The target is elongation factor P from Candidatus Berkelbacteria, possibly a single domain of it.

Target sequence: MLNIAQLKVGTKFEYKDEPWIVLESNHLKLGRGGGIQQLKIKNLLNGKIVNQNIKGNEKFEEADIQTKNIQFLYTSNDESFFMDCADFEQFIIKTDLIENKLKFIKSEQNVSGVFYQDKLIEINLPDKVTMKVIGAETGLKGDRQSAGTKPVTIETGAIIQAPLFIKKDDLIVINTQNGTYSERKK

Starting minibinder sequence: SRRRRFQREIERLRRQYQEAQAAARPIFAELFGVGPGGEFNQAQASLLNRYLFERFRPERREVRRRARRQ

Folding the sequences together gives this model.
């Protein structure tokens, strides 16, 4: 059981029968004997963020959140399929929940699966991935481009901004958290 | 022990899966029209992964069944 003082940033708790994580937590003292915990919380199943005030005597259960290394297999009928390589167990998540992350997943790449009550609810990518450039403009002479970047197409079909010196067939390292170019591999 | 036997069974399945993948990839490459050293796009890779995963479904179920009995 968690009291309001234990609802700190990063705490995962059960609220209205769903798992939530505390994003912000602030304690307000209200004169004699009373306190309010002001929370910004995120629902781990659907990503909704709400603000919630909690009075000092409420109690909560910790949410059972676990992680596993899993491998992407394929997508079919709006579902994406993953496998735990250690025991070959299958896990399924709706594709629209991870669509923006799939563009940075290569075939057979391992990812971290986030589980609630043995159900896959989210995936986390490695911070960095290496991708082959399959499309890049080569002739930007005479143009007043001040940014020093251009769009390139990576092997998954996604488009990212990269330095002007990047060419087709280069290998580039991408920060998966924000989709930005990090460096060129030799 | 029971745990060590399960681990050995999983390692055997993993090697069989890897061998099947190596054998299947050139066949799928020919079907897709991908030349030697060519890479599969995500849709092509997904078809190969689906084939391999379904190919080994009985073996995965058997390993789990044995683990539960002991």
């Amino acid at each position: 059981m968690l009291n309001i003082a234990q609802l700190k940033v990063g705490t995962k708790f059960e609220y209205k029968d769903e798992p939530w994580i505390v994003l912000e937590s602030n304690h307000l003292k209200l004169g004699r004997g009373g306190g309010i915990q002001q929370l910004k919380i995120k629902n781990l199943l659907n990503g909704k963020i709400v603000n919630q005030n909690i009075k000092g005597n409420e109690k909560f259960e910790e949410a059972d959140i676990q992680t596993k290394n899993i491998q992407f297999l394929y997508t079919s009928n709006d579902e994406s399929f993953f496998m735990d390589c250690a025991d070959f167990e299958q896990f399924i998540i709706k594709t629209d929940l991870i669509e923006n992350k799939l563009k940075f997943i290569k075939s057979e790449q391992n990812v971290s699966g986030v589980f609630y009550q043995d159900k896959l609810i989210e995936i986390n990518l490695p911070d960095k991935v290496t991708m082959k450039v399959i499309g890049a403009e080569t002739g930007l002479k005479g143009d007043r481009q001040s940014a020093g970047t251009k769009p390139v197409t990576i092997e998954t079909g996604a488009i990212i901004q990269a330095p002007l010196f990047i060419k087709k067939d280069d290998l580039i390292v991408i920060n998966t958290q924000n989709g930005t170019y990090s460096e060129r591999k030799k | 022990s029971r745990r060590r036997r399960f681990q050995r069974e999983i390692e055997r399945l993993r090697r069989q899966y890897q061998e099947a993948q190596a054998a299947a990839r050139p066949i799928f490459a020919e079907l897709f029209g991908v030349g030697p050293g060519g890479e599969f796009n995500q849709a092509q890779a997904s078809l190969l992964n689906r084939y391999l995963f379904e190919r080994f479904r009985p073996e995965r179920r058997e390993v789990r069944r044995r683990a539960r009995r002991q």

Every structure and binding effect described here is predicted by computation, not measured.

The first mutant carries I10N and R14V, and it ranks lower than the starting sequence, which remains the working design. Both positions lie on the binder's first helix, where I10 rests against target D87 and R14 against target F88. The mutant cannot be placed on the target with confidence, so its contacts are unknown. Asparagine is more polar than isoleucine and valine much shorter than arginine, so either might cover this target loop and the adjoining strand less well.

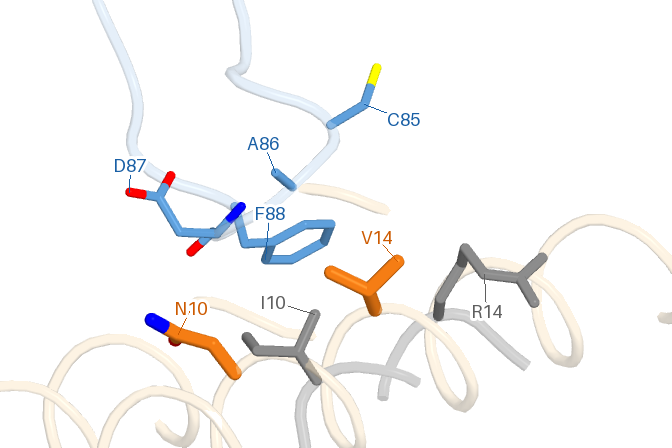
Binder swaps R14V and I10N beside target C85, A86, D87 and F88, with old side chains in gray, new ones in orange and target residues in blue. Only one of the repeated predictions is pictured each time, with dashes for its possible hydrogen bonds; the text counts only contacts that most of the models share.

With R50K and R64K, both on the second helix, the ranking is essentially unchanged, and neither swap is kept. In the working design, R50 lies against target Y74 and hydrogen bonds to target S76, while R64 hydrogen bonds to the backbone of target D87. Lysine preserves the positive charge and much of the reach, which may explain the tie, although the mutant's binding mode is uncertain.

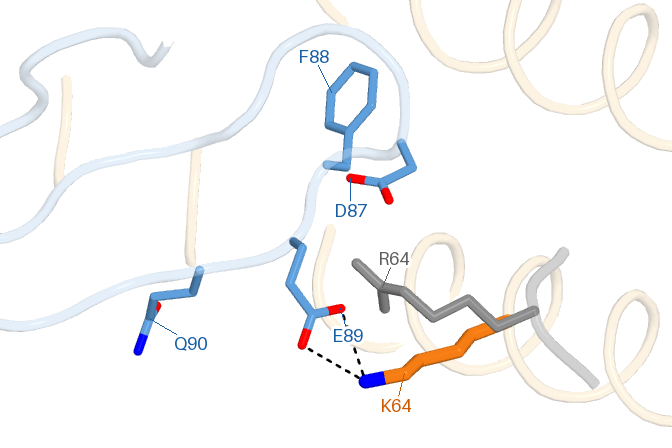
Binder R64K with target D87, F88, E89 and Q90.

The pair S46D and F53Y is disfavored by the calculation. On the binder's second helix, S46 touches target Y74, and F53 sits on a largely nonpolar patch of strands formed by target L73, M83 and Q90. The swaps add a charge at the first site and a hydroxyl at the second. Burying that hydroxyl could be costly, but no reliable model of the complex emerges to assign the blame.

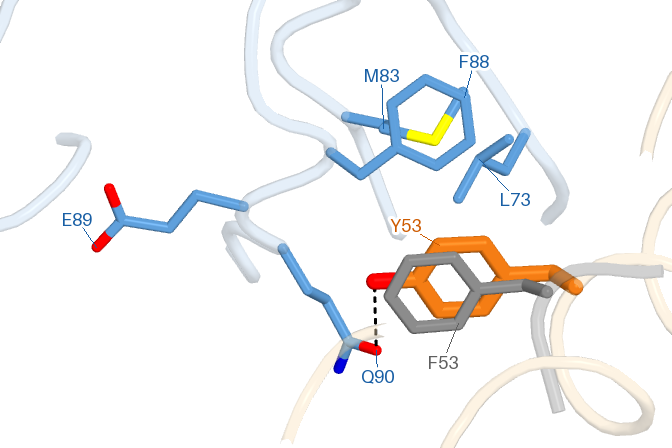
Binder F53Y among target L73, M83, F88, E89 and Q90.

A mutant combining E39L and E54D underperforms in silico. E39, in the loop between the binder's helices, lies close to the like-charged target E155, and binder E54 only grazes target Y74. Removing a possible repulsion and shortening a peripheral side chain look harmless. These contacts do not explain the result, and the mutant's placement is unresolved.

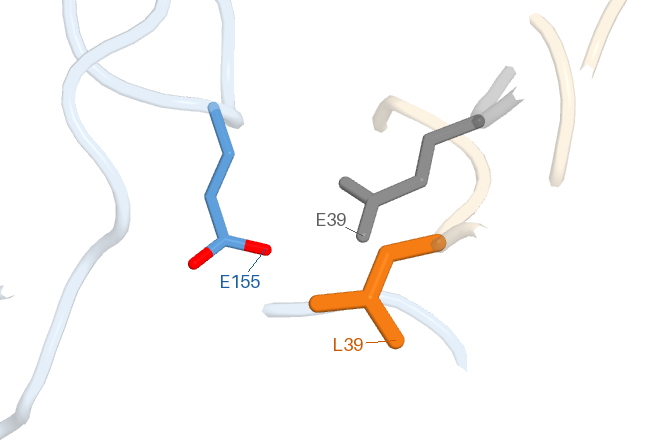
Binder E39L near target E155.

E39Q together with R50Q also ranks lower, again without a dependable pose. Glutamine removes the negative charge facing target E155 while staying polar. At binder position 50, it gives up the charge and length of the arginine that reaches target Y74 and S76. Neutralizing E39 has now brought no benefit in two forms, but each came with a second swap that could mask a gain.

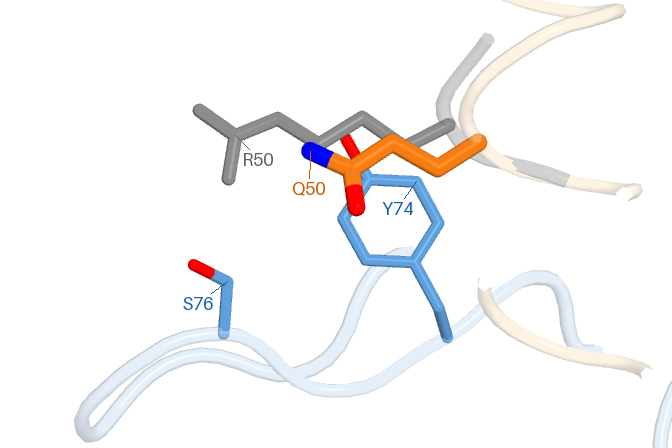
Binder R50Q with target Y74 and S76.

The calculation disfavors Q42F with N49K. In the working design, Q42 leans on target F72 and hydrogen bonds to the backbone of target L102, while N49 both touches target L73 and bonds to its backbone. Phenylalanine cannot make a side-chain hydrogen bond, and lysine brings a charge next to a leucine. Either could be responsible, and the predicted arrangement is too uncertain to tell.

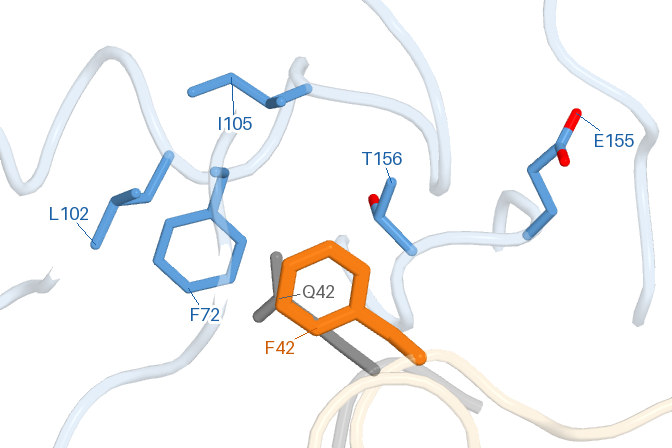
Binder Q42F amid target F72, L102, I105, E155 and T156.

Q21K with N49F ranks higher, and this mutant becomes the working design. On the first helix, the hydrogen bond from Q21 to target E108 becomes a salt bridge from K21. On the second, F49 gives up the asparagine's backbone bond but spreads across target L73, S107 and E108. Binder F53 also gains contact with target Y74, while binder S46 loses it and Q42 lets go of target F72 and L102. A complementary charge and a broad ring converging on E108 plausibly outweigh these losses, though their separate shares are unknown.

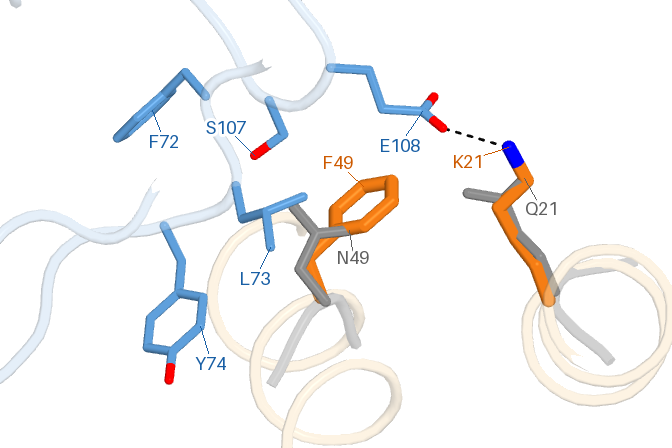
Binder N49F and Q21K with target F72, L73, Y74, S107 and E108.

The single swap F53W outperforms the working design in silico and is carried forward. Tryptophan keeps the phenylalanine's contacts with target L73, Y74, M83 and Q90, extends to target F88, and adds a hydrogen bond to Q90. Elsewhere, binder F49 slips off target L73, and binder R60 loses a bond to the backbone of target F88. The larger indole probably fills this patch more completely, and its ring NH offers a donor suited to the glutamine.

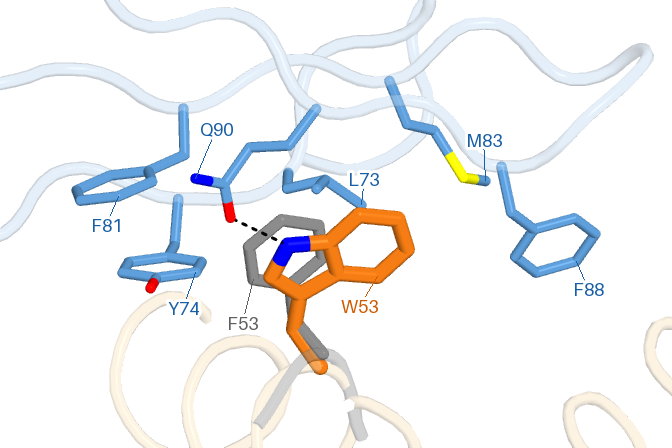
Binder F53W against target L73, Y74, F81, M83, F88 and Q90.

F6N plus Q42H is disfavored by the calculation. Near the start of the first helix, F6 rests on target D87, whereas N6 holds no lasting contact. Binder Q42, which at this stage only brushes the target, becomes a histidine lying against target F72 and T156. The added contact evidently does not rescue the pair, and uncovering D87 is one possible cost.

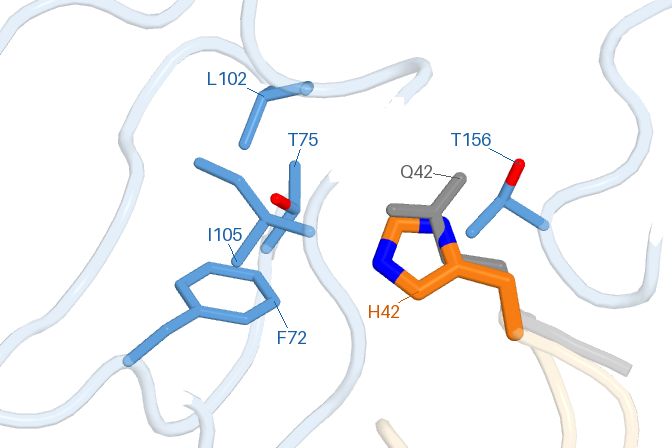
Binder Q42H with target F72, T75, L102, I105 and T156.

The mutant bearing W53R and R64Q ranks far lower. R53 still hydrogen bonds to target Q90 and touches target Y74 and F81, but it abandons target L73, M83 and F88. Q64 barely reaches the target, where R64 bonded to the backbone of F88 and lay against E89. Binder Y17, F49 and R60 pick up contacts with target M83, L73 and Q90, respectively, while R50 loses its bond to target S76. A flexible, charged side chain is probably a poor substitute for the indole on this nonpolar surface, although the shorter residue at 64 may share the blame.

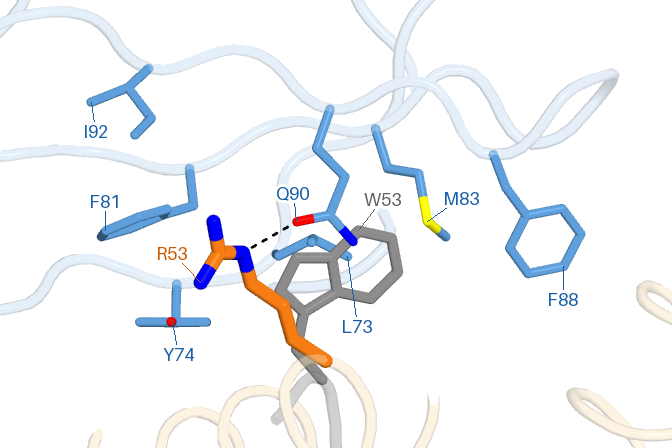
Binder W53R with target L73, Y74, F81, M83, F88, Q90 and I92.

S46D combined with R50K is favored by the calculation, and both swaps enter the working design. D46 retains the serine's hydrogen bond to the backbone of target T75 and now also lies against target Y74 and T75. K50 preserves the arginine's contact with Y74 and its bond to target S76, and settles against S76 as well. Binder Q42 gains contact with target K106 and bonds to both the backbone and side chain of target S107. D46 and K50 are one helical turn apart, so their opposite charges may steady each other along this strand. Each swap appeared earlier without benefit, with another partner and in another background, which suggests that context matters.

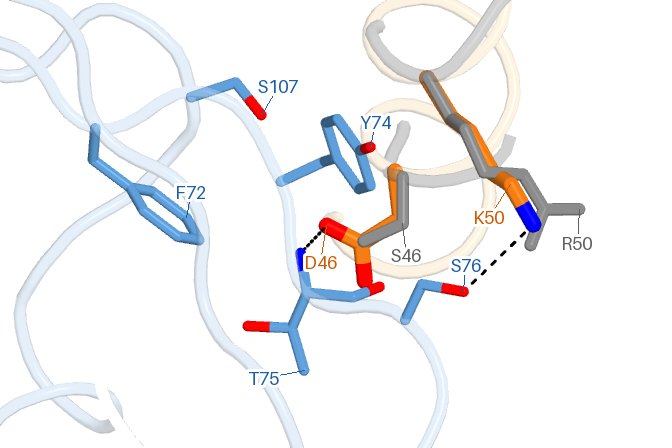
Binder S46D and R50K beside target F72, Y74, T75, S76 and S107.

R64Y, tested alone, underperforms in silico. Tyrosine keeps the hydrogen bond that R64 now makes to the backbone of target D87 but loses the contact with target E89. Other contacts shift, with binder W53 moving from target M83 toward F81, Y17 and F49 reaching target M83 and L73, and D46 and K50 easing away from target T75 and S76. Because D87 and E89 are both acidic, a long cationic side chain probably suits this site better than a neutral ring, in keeping with the earlier tolerance of lysine.

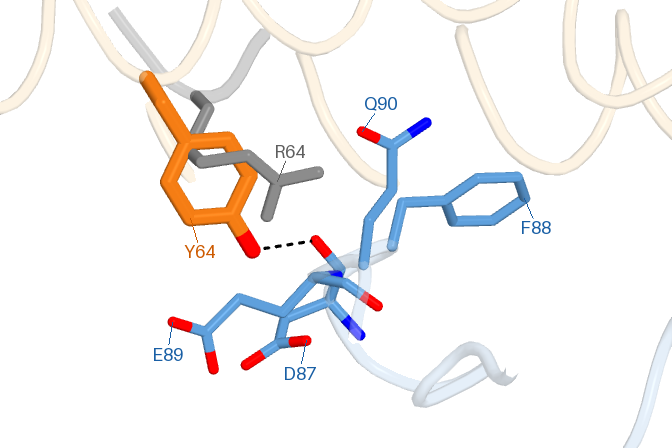
Binder R64Y with target D87, F88, E89 and Q90.

Pairing I10Y with R64Y likewise ranks below the working design. Y10 touches target D87 just as isoleucine does, and this time Y64 keeps the contact with target E89 but loses the backbone bond to D87. Binder R3 gains a salt bridge to target D84, while Q42 loses a backbone-to-backbone bond with target E155. In neither model does tyrosine do both of the arginine's jobs. Since R64Y ranks lower by itself, the effect of I10Y remains unclear.

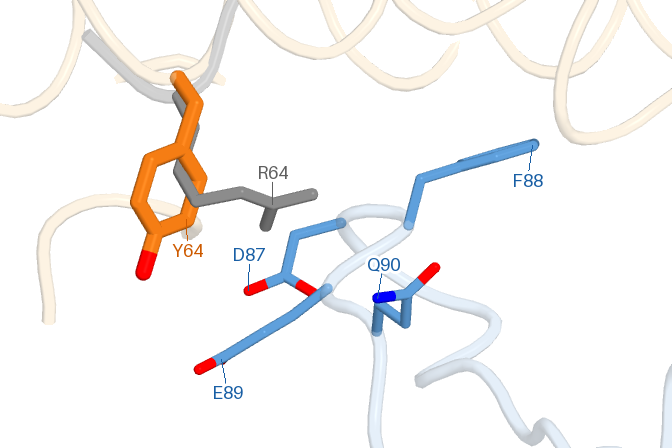
Binder R64Y, from the mutant also carrying I10Y, with target D87, F88, E89 and Q90.

The reversion W53F ranks lower. Phenylalanine touches target L73, Y74, F81 and Q90 but no longer M83 or F88, and only its backbone can hydrogen bond to Q90. Binder Y17 and F49 take up contacts with M83 and L73, yet K50 loses its bond to target S76, Q42 its bond to target E155, and D46 its packing on target T75. Position 53 has now been isolated in both directions, and tryptophan is preferred each time.

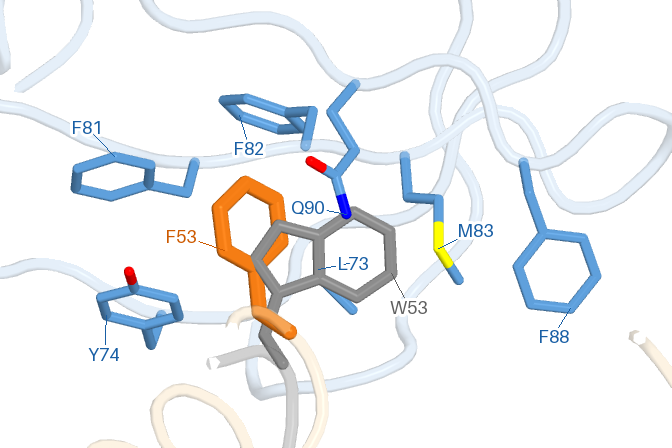
Binder W53F among target L73, Y74, F81, F82, M83, F88 and Q90.

F49H with W53F is strongly disfavored by the calculation. H49 touches the same target residues as F49, namely Y74, S107 and E108, and even adds a hydrogen bond to E108. F53 loses target F88 and the bond to target Q90. The drop is larger than for W53F alone, which suggests that a nonpolar ring at 49 is worth more than the extra polar bond, at least in this background.

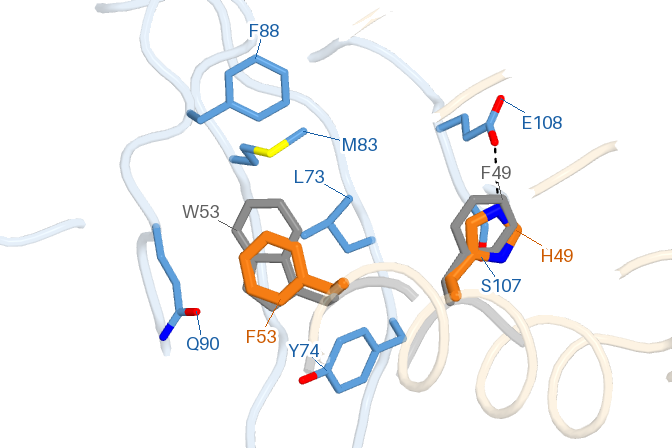
Binder W53F and F49H with target L73, Y74, M83, F88, Q90, S107 and E108.

The double swap I10M and R14M falls far below the working design in the ranking. M10 still meets target D87, and M14 lies against target C85 and F88, but the arginine's hydrogen bond to the C85 backbone is gone. Farther away, binder Q42 loses its contact with target K106 and its bonds to the backbones of target S107 and E155. Losing a donor and a positive charge beside this acidic loop may loosen the whole binder, though a contribution from I10M cannot be excluded.

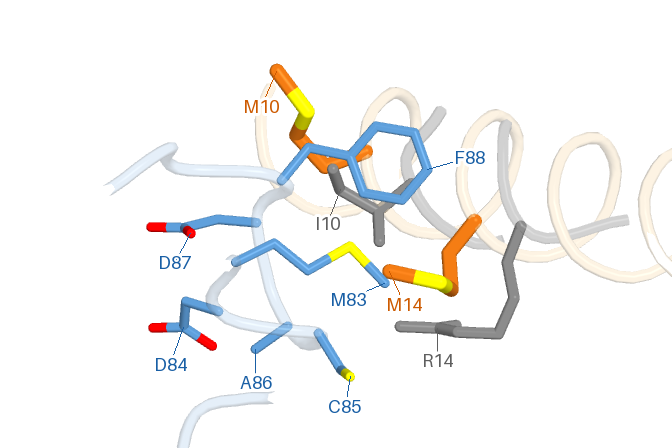
Binder R14M and I10M along target M83, D84, C85, A86, D87 and F88.

A mutant with I10Y and K21N underperforms by a wide margin in silico, and its position on the target cannot be established. In the working design, I10 contacts target D87, while K21 lies against target E108 and forms a salt bridge with it. Asparagine is neutral and short, so it cannot maintain that charge pair. This is a plausible cause, but the bulkier tyrosine at 10 may also contribute.

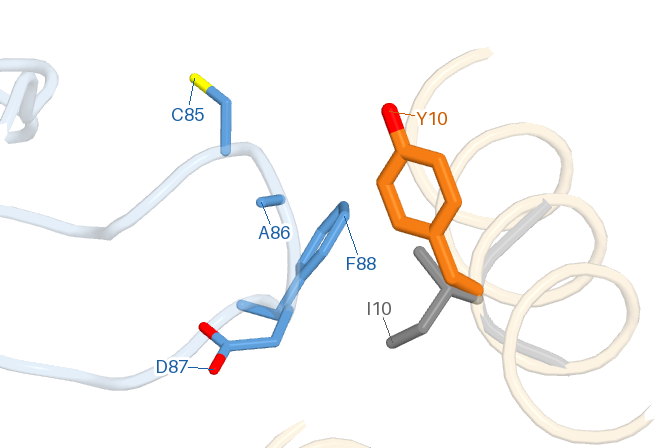
Binder I10Y, laid onto the earlier design's pose, with target C85, A86, D87 and F88.

The best design overall is the working design carrying Q21K, S46D, N49F, R50K and F53W. It ranks far higher than the start, and its interface is predicted with confidence.

Final sequence: SRRRRFQREIERLRRQYQEAKAAARPIFAELFGVGPGGEFNQAQADLLFKYLWERFRPERREVRRRARRQ

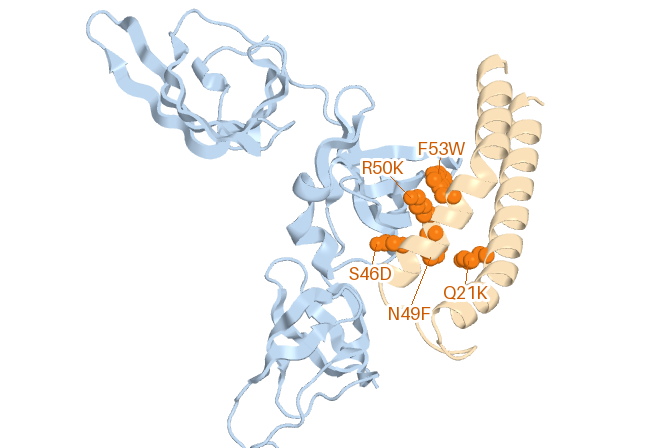
The whole final complex, with the target in pale blue, the binder in pale orange and side chains that differ from the start as orange spheres.

For this target, the predictions favor two helices anchored by aromatic side chains. The best-supported choice is tryptophan at binder position 53, covering target L73, Y74, M83 and F88 and hydrogen bonding to Q90. Phenylalanine at 49 adds a nonpolar face over target Y74, S107 and E108, and lysine at 21 pairs with E108. Polar residues complete that side, with D46 and K50 following target Y74, T75 and S76, and Q42 bonding to target S107.

Around the target's acidic loop, the predictions favor long cationic donors at 14 and 64, where arginines bond to the backbones of C85 and D87. Binder F6 and I10 rest on D87, and L13, Y17 and R60 surround target F88. The calculations argue against a smaller ring at 53 or tyrosine at 64. With less certainty, because the swaps came in pairs, they also argue against arginine at 53, polar residues at 49, replacing I10, and removing the positive charge at 14 or 21.